# A minibinder against an actinomycete flavodoxin reductase

The starting design was an 82-residue helical minibinder, modelled with its first and third helices lying against a surface made mostly of loops. That surface belonged to the target, a family 1 flavodoxin reductase (ferredoxin-NADPH reductase) from Actinomycetes, possibly just one domain of it.

Target sequence: MAGWPRGSLHLERFEAKVLGPPVWTEPFEVDLMMSGLTVTVPPERSILDVVEEAGAVVPSSCRVGTCGTCEVAVIDGEVEHRDSVLSPEEQDANRSMMVCVSRAACGRITLEL

Starting design: GNISKEFVKELLEMREEFIDKYFKVYRKKNPKFNEEVKKEFMKEFKKEFYKIVEEHSDPKRVRRLVFRDLQELLFRYVRALQ

Folding the sequences together gives this model.
Amino acid sequence: MAGWPRGSLHLERFEAKVLGPPVWTEPFEVDLMMSGLTVTVPPERSILDVVEEAGAVVPSSCRVGTCGTCEVAVIDGEVEHRDSVLSPEEQDANRSMMVCVSRAACGRITLEL
Amino acid sequence: GNISKEFVKELLEMREEFIDKYFKVYRKKNPKFNEEVKKEFMKEFKKEFYKIVEEHSDPKRVRRLVFRDLQELLFRYVRALQ
Repeated sequence: MAGWPRGSLHLERFEAKVLGPPVWTEPFEVDLMMSGLTVTVPPERSILDVVEEAGAVVPSSCRVGTCGTCEVAVIDGEVEHRDSVLSPEEQDANRSMMVCVSRAACGRITLEL
Repeated sequence: GNISKEFVKELLEMREEFIDKYFKVYRKKNPKFNEEVKKEFMKEFKKEFYKIVEEHSDPKRVRRLVFRDLQELLFRYVRALQ
């Protein structure tokens, strides 16, 4: 697929965007590469909340996937991108994710945290 | 670009809060992450911060770049001080 930002219509996409339920509905593991920790993220909790509880320090502001402050590099694993920040090309490249709203699409991912 | 001074101040405060928290937490794991290192880190990142603010006009892009570069620099310090 050609990597081209499609552009989002700010007004309609940010305010009207509705996400379905997550694709992965089981708990998943997150390896925190810089911290040397692994955490389990249950389906009802965000990656951001769980990693902060485990002692990782993640920048955050909006916590709803619209500002880009919680962007974290993805080292390994499949991601379901649920943010309004990354372009379609960036989401397909899967090099980063907004940990406040986006989730693993498989049982295990590794983040540079 | 001409990002508002109010936005720049807010972003600086968020950045300082993050750095303070990161050094407090990480010092428990590595005592080399002391106040002298934090001062040097802040000085080094300040140059990059203002470069980003000066070169870009979109607040969302500026915010994203600031925190991406902030994390990248922090991880370089982590690796260097192991």

Every structure and outcome here came from computation, and none was measured in a laboratory.

On the binder's first helix, Phe18 lay across target Val57, Val58 and Pro59, while Lys21, Tyr22 and Val25 gathered around target Val57. On the third helix, Lys60 met target Phe14, Arg63 met target Cys67, and Phe67 rested on target Pro59 and Thr69.

Binder Arg64 formed salt bridges with target Glu71 and Glu90. Binder Arg68 also leaned on target Glu71, and binder Gln71 hydrogen-bonded to that glutamate's backbone. Farther along, binder Phe75 and Val78 covered target Met34. A script chose the substitutions, making each mutant from the running best.

## Phe18Tyr, Val25Lys and Phe75Asn

Set against the starting design, this mutant was predicted to be a far weaker binder. All three substitutions added polarity where the binder had met greasy side chains, around target Val57 and Met34. The mutant could not be placed reliably on the target, so the cause stayed open.

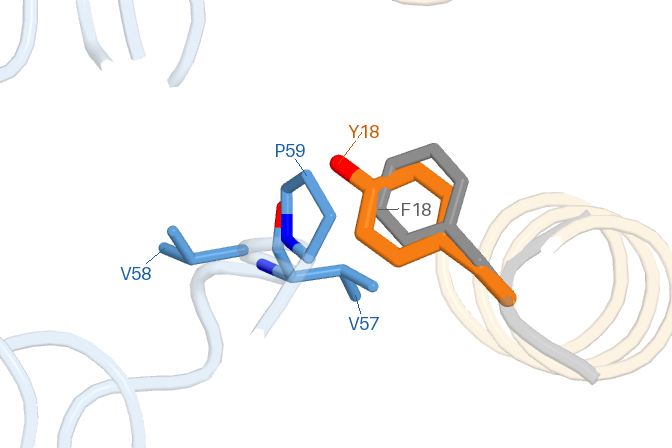
Phe18Tyr is overlaid on the earlier pose beside target Val57, Val58 and Pro59, with the old side chain gray, the new one orange and target residues blue. Each close-up shows one of several predicted models, with close polar atoms joined by dashes; the description keeps to bonds found in a majority of the models.

## Arg63Met and Phe75Asn

The computed effect of this pair on binding was severely detrimental. Methionine removed a charge beside target Cys67, and asparagine replaced the ring that had covered target Met34 and Glu112. No dependable arrangement emerged to show which mattered.

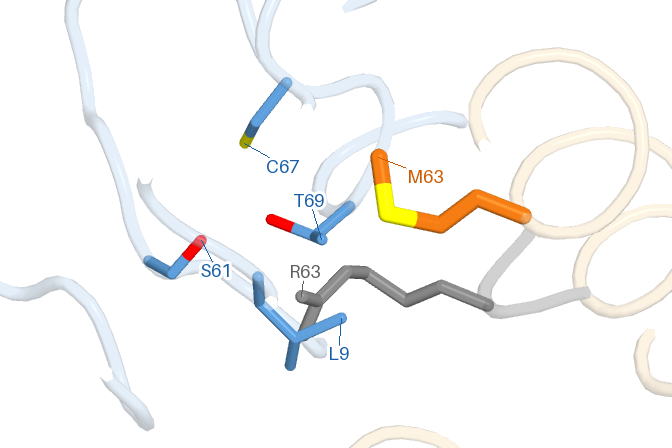
Arg63Met is shown with target Leu9, Ser61, Cys67 and Thr69.

## Lys21Tyr, Arg63Lys and Phe75Leu

Benchmarked against the running best, this mutant ranked far lower for predicted binding. Lysine kept the charge at binder position 63 and leucine kept position 75 hydrophobic, while tyrosine brought a ring where Lys21 had touched target Val57. Shape may have mattered, but the new contacts were uncertain.

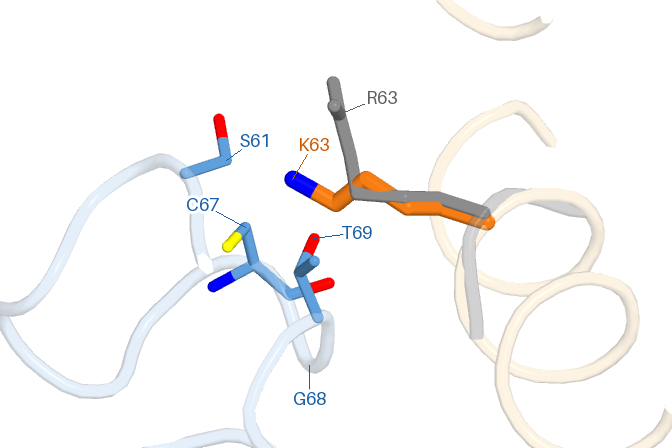
Arg63Lys is overlaid on the earlier pose near target Ser61, Cys67, Gly68 and Thr69.

## Tyr26Ala, Phe67Asp and Phe75Leu

In silico, these substitutions sharply lowered affinity. Binder Tyr26 had made no lasting contact, whereas Phe67 and Phe75 had both rested on the target. A carboxylate would plausibly be costly to bury against target Pro59, though no trustworthy pose was available to confirm it.

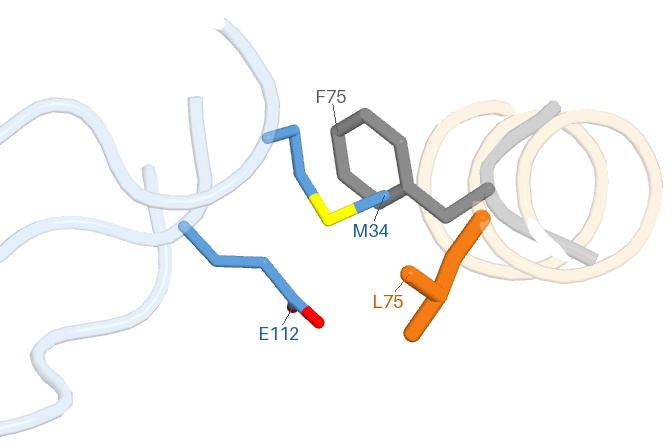
Phe75Leu is overlaid on the earlier pose beside target Met34 and Glu112.

## Arg64His and Gln71Phe

The predicted change in binding was a large decrease. Histidine, shorter and mostly neutral, would struggle to replace arginine's salt bridges to target Glu71 and Glu90. Phenylalanine's side chain cannot make the hydrogen bond that binder Gln71 had offered the target backbone. Either loss might explain why the mutant found no clear seat.

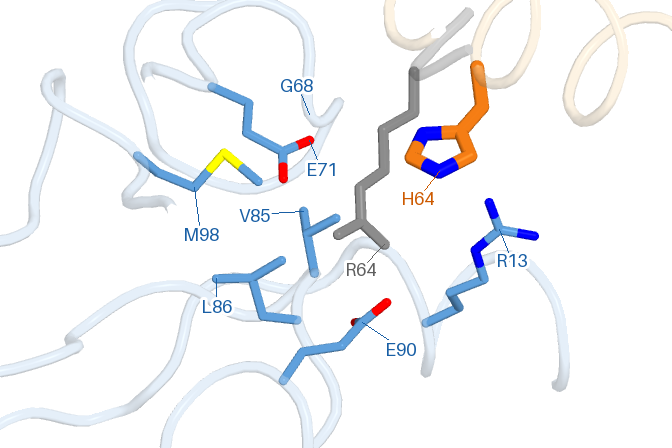
Arg64His is shown among target residues including Glu71, Val85 and Glu90.

## Arg63Tyr and Phe75Glu

With this pair, recognition of the target was expected to deteriorate badly. Tyrosine replaced the arginine beside target Cys67, and glutamate put a negative charge where the binder had touched target Glu112. Repulsion was a reasonable suspect, but the placement was too uncertain to tell.

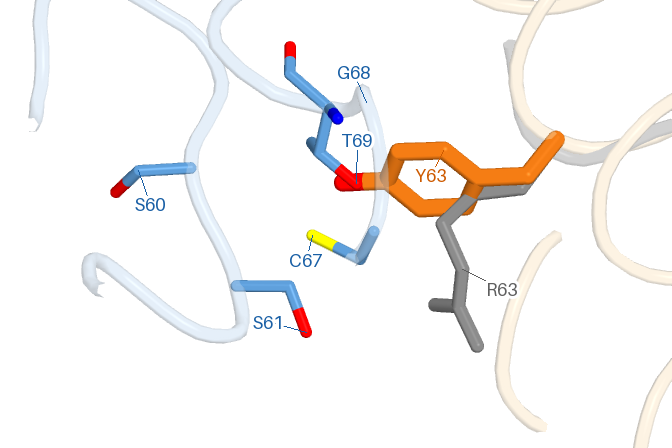
Arg63Tyr is overlaid on the earlier pose near target Ser61, Cys67 and Thr69.

## Tyr50Asp and Phe75Asn

Set against the running best, this mutant was a stronger predicted binder, and both substitutions were carried forward. Binder Asn75 still lay against target Met34 and Glu112, so that contact did not require a ring. Position 50, on the binder's second helix, made no lasting contact before or after, and binder Arg63 loosened from target Cys67.

An amide may suit a patch that is partly greasy and partly charged. Yet Phe75Asn had already appeared in two poor mutants, so its companions evidently mattered, and the contacts did not explain the gain.

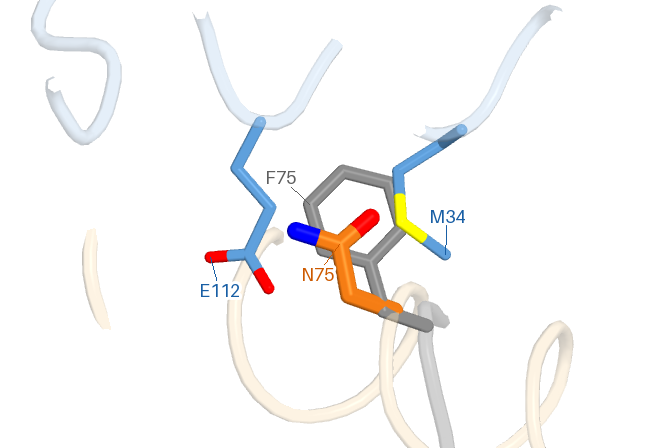
Phe75Asn is shown with target Met34 and Glu112.

## Lys21Phe, Lys60Tyr and Phe67Ser

The modelled effect on binding was strongly detrimental. In the new running best, binder Lys60 formed a salt bridge with target Glu15, which tyrosine could not preserve. Serine removed the ring from target Pro59 and Thr69, and phenylalanine replaced the lysine beside target Val57. With no settled pose, blame could not be divided.

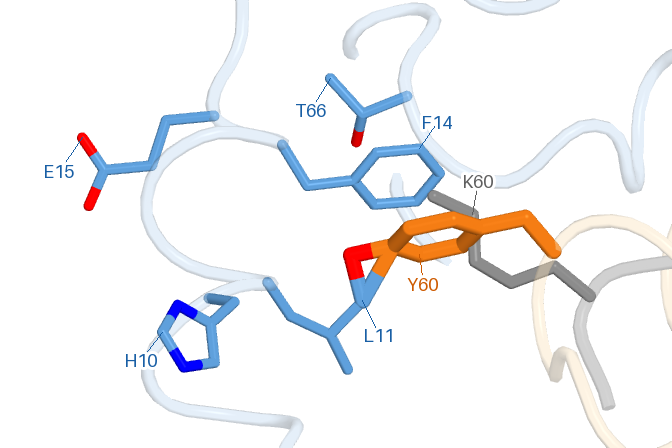
Lys60Tyr is shown among target residues including Phe14, Glu15 and Thr66.

## Lys60Glu, Arg63Leu and Phe67Tyr

Against the running best, this mutant ranked far lower for computed binding. Binder Arg63 had only grazed the target, but Lys60Glu reversed a charge facing target Glu15, and Phe67Tyr added a hydroxyl to the ring on target Pro59 and Thr69. Repulsion or a buried hydroxyl could have hurt, though the new geometry was unresolved.

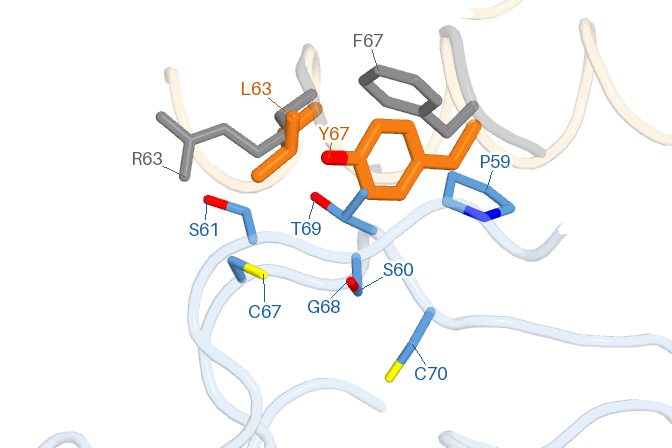
Phe67Tyr and Arg63Leu are overlaid on the earlier pose near target Pro59, Cys67 and Thr69.

## Phe18Ile, Asn75His and Val78Ser

In silico, these substitutions greatly reduced affinity. Isoleucine removed the ring spanning target Val57 to Pro59, while histidine and serine altered two neighbors of target Met34. Lost hydrophobic coverage was a plausible cause, although no reliable complex was obtained.

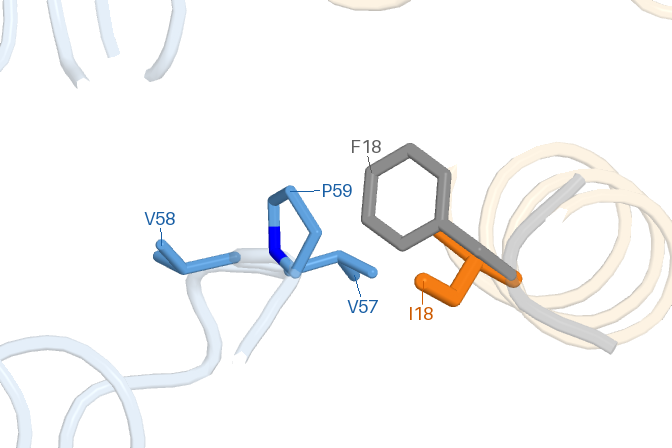
Phe18Ile is overlaid on the earlier pose beside target Val57, Val58 and Pro59.

## Phe18Tyr, Phe23Met and Tyr26Gln

The predicted change in binding was an increase, and this mutant became the running best. Binder Tyr18 covered target Val57, Val58 and Pro59 as phenylalanine had. Binder position 23 still made no lasting contact, and Gln26 gave up a faint brush with target Met34 and Ser35. Elsewhere, binder Arg63 settled onto target Thr69, while binder Tyr22 eased away from target Val57.

Phe18Tyr had also been in the first, much poorer mutant. The ring therefore seemed to tolerate a hydroxyl in this setting, but no single substitution could claim the gain.

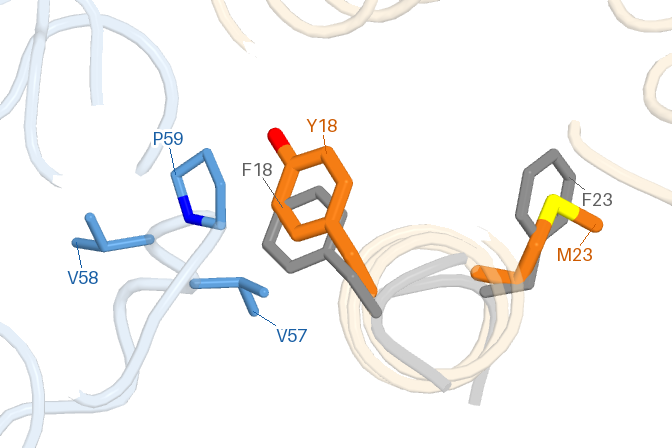
Phe18Tyr and Phe23Met are shown with target Val57, Val58 and Pro59.

## Tyr22Arg, Pro59Glu and Arg63Met

With these substitutions, recognition of the target was expected to improve, and all three were kept. Binder Arg22 lay against target Val57, which tyrosine had only skimmed, and Met63 held the contact with target Thr69 without a charge. Binder Val25 lost its contact with target Val57, as did binder Arg79 with target Met34.

The binder's own position 59 had no stable target contact as proline or glutamate, so any contribution was probably indirect. Arg63Met had earlier been part of a poor mutant, again suggesting that context mattered.

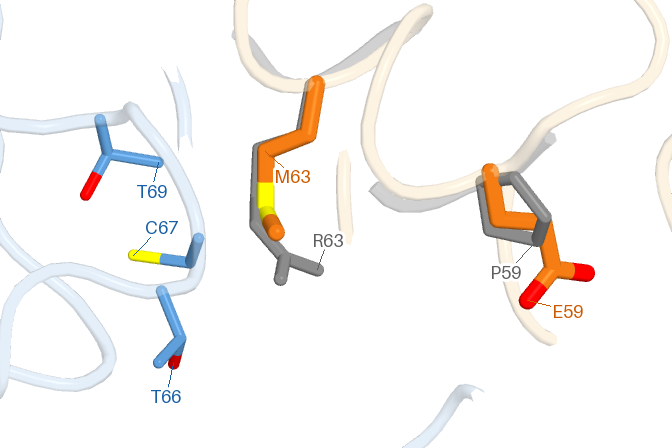
Arg63Met and Pro59Glu are shown with target Thr66, Cys67 and Thr69.

## Phe33Glu and Phe67Met

The computed effect on binding was heavily detrimental, leaving no convincing pose. Flexible methionine may have covered target Pro59 and Thr69 less well than a flat ring. However, binder Phe33 sat in a loop without lasting target contact, and a charge there could have disturbed the binder's own fold.

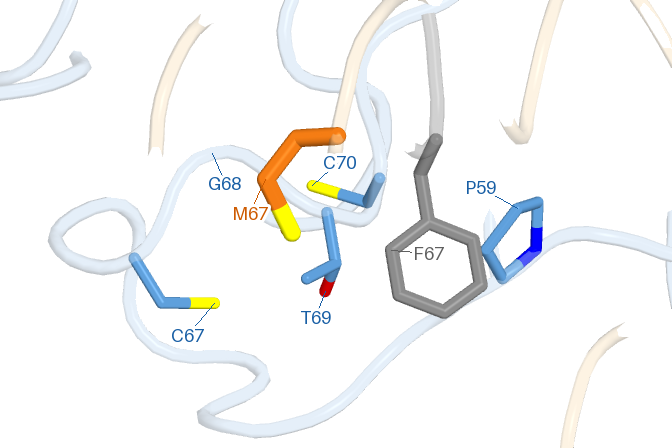
Phe67Met is overlaid on the earlier pose near target Pro59, Gly68 and Thr69.

## Leu73Arg and Val78Lys

Benchmarked against the running best, this mutant ranked lower for predicted binding. Binder Lys78 kept valine's contact with target Met34 and added a hydrogen bond to its backbone, while position 73 remained without a steady partner.

The binder also shifted. Its Glu10 reached target Leu9, its Glu59 formed a salt bridge with target Arg13, and its Lys60 met target Phe14, but its Arg68 left target Glu71. The new contacts brought no net benefit, perhaps because the shift or the loss of leucine cost more.

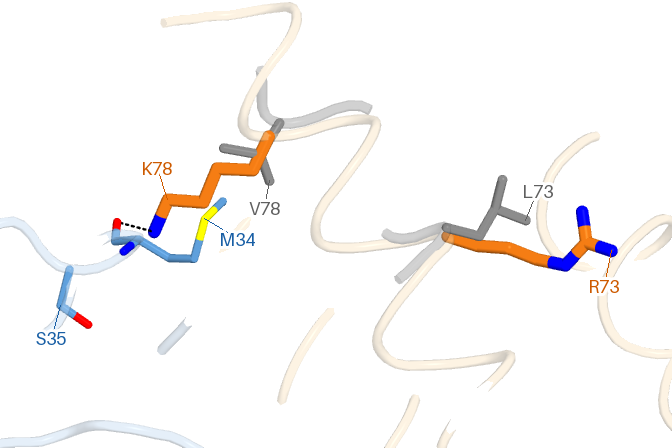
Val78Lys and Leu73Arg are shown with target Met34 and Ser35.

## Phe67Met, Arg76Ser and Val78Lys

In silico, this combination lowered affinity steeply. Binder Arg76 had no regular target partner, so suspicion fell on the ring lost from target Pro59 and Thr69 and the charge added beside target Met34. The mutant's placement was too doubtful to separate them.

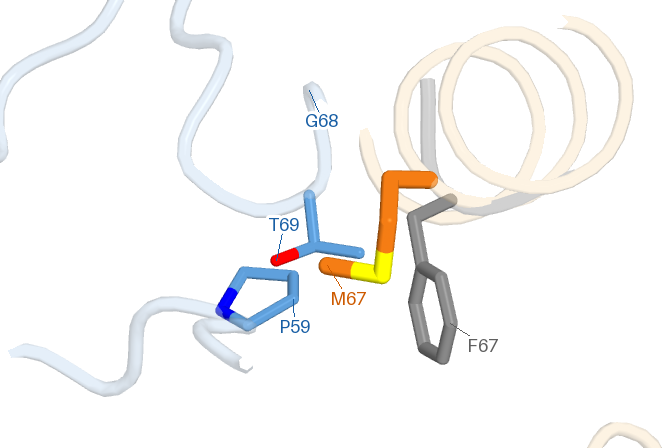
Phe67Met is overlaid on the earlier pose beside target Pro59, Gly68 and Thr69.

## Val62Ala, Phe67Met and Val78Lys

The predicted change in binding was a large decrease, again without a well-defined complex. Binder Val62 had made no lasting target contact, while the other two positions had met target Pro59, Thr69 and Met34. Every mutant containing Phe67Met fared very poorly, which pointed toward the ring, although that substitution was never tested alone.

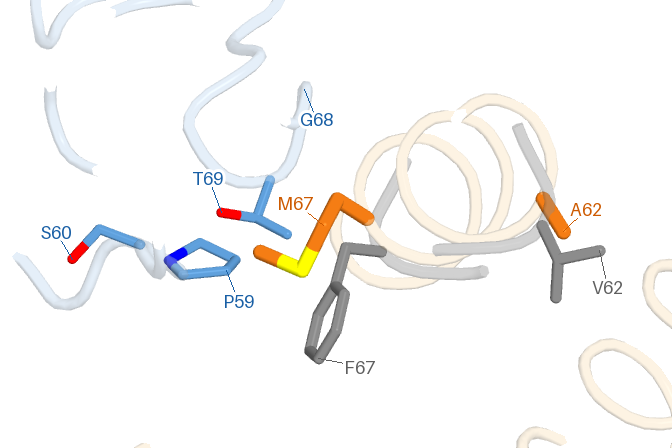
Phe67Met and Val62Ala are overlaid on the earlier pose near target Pro59, Ser60, Gly68 and Thr69.

## The final design and what the predictions favored

The overall best was the mutant that added Tyr22Arg, Pro59Glu and Arg63Met to the inherited Tyr50Asp, Phe75Asn, Phe18Tyr, Phe23Met and Tyr26Gln. It ranked far above the start for predicted binding, and its interface was modelled with confidence.

Final design: GNISKEFVKELLEMREEYIDKRMKVQRKKNPKFNEEVKKEFMKEFKKEFDKIVEEHSDEKRVMRLVFRDLQELLNRYVRALQ

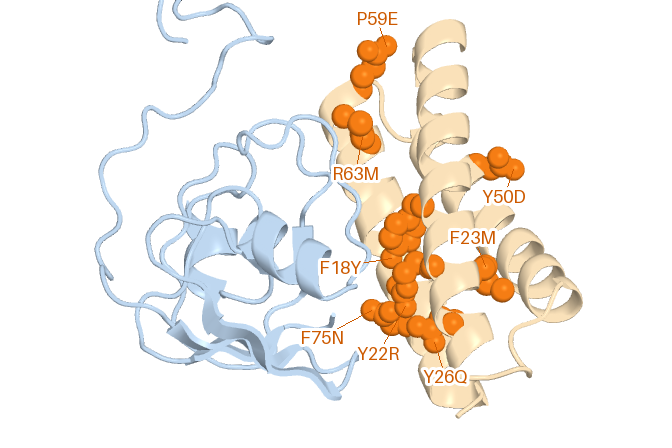
The final complex is shown with the target pale blue, the binder pale orange and side chains that differ from the start as orange spheres.

Because substitutions always came in groups, the lessons for single positions remained inferences. The predictions favored aromatic rings around target Val57 to Pro59, with tyrosine or phenylalanine at binder position 18 and phenylalanine at 67. The long side chains of binder Lys21 and Arg22 flanked target Val57, and Met63 covered target Thr69.

Every improved design also kept binder Arg64, the partner of target Glu71 and Glu90, along with Arg68 and the backbone-binding Gln71. Near target Met34 and Glu112, the favored arrangement was a neutral amide at binder position 75, a small hydrophobic residue at 78, and Arg79 in a salt bridge with target Glu112.

The predictions disfavored mutants that replaced binder Phe67 or Val78, stripped the ring from position 18, removed Arg64 and Gln71 together, or put an acid at position 60 or 75, opposite a target glutamate.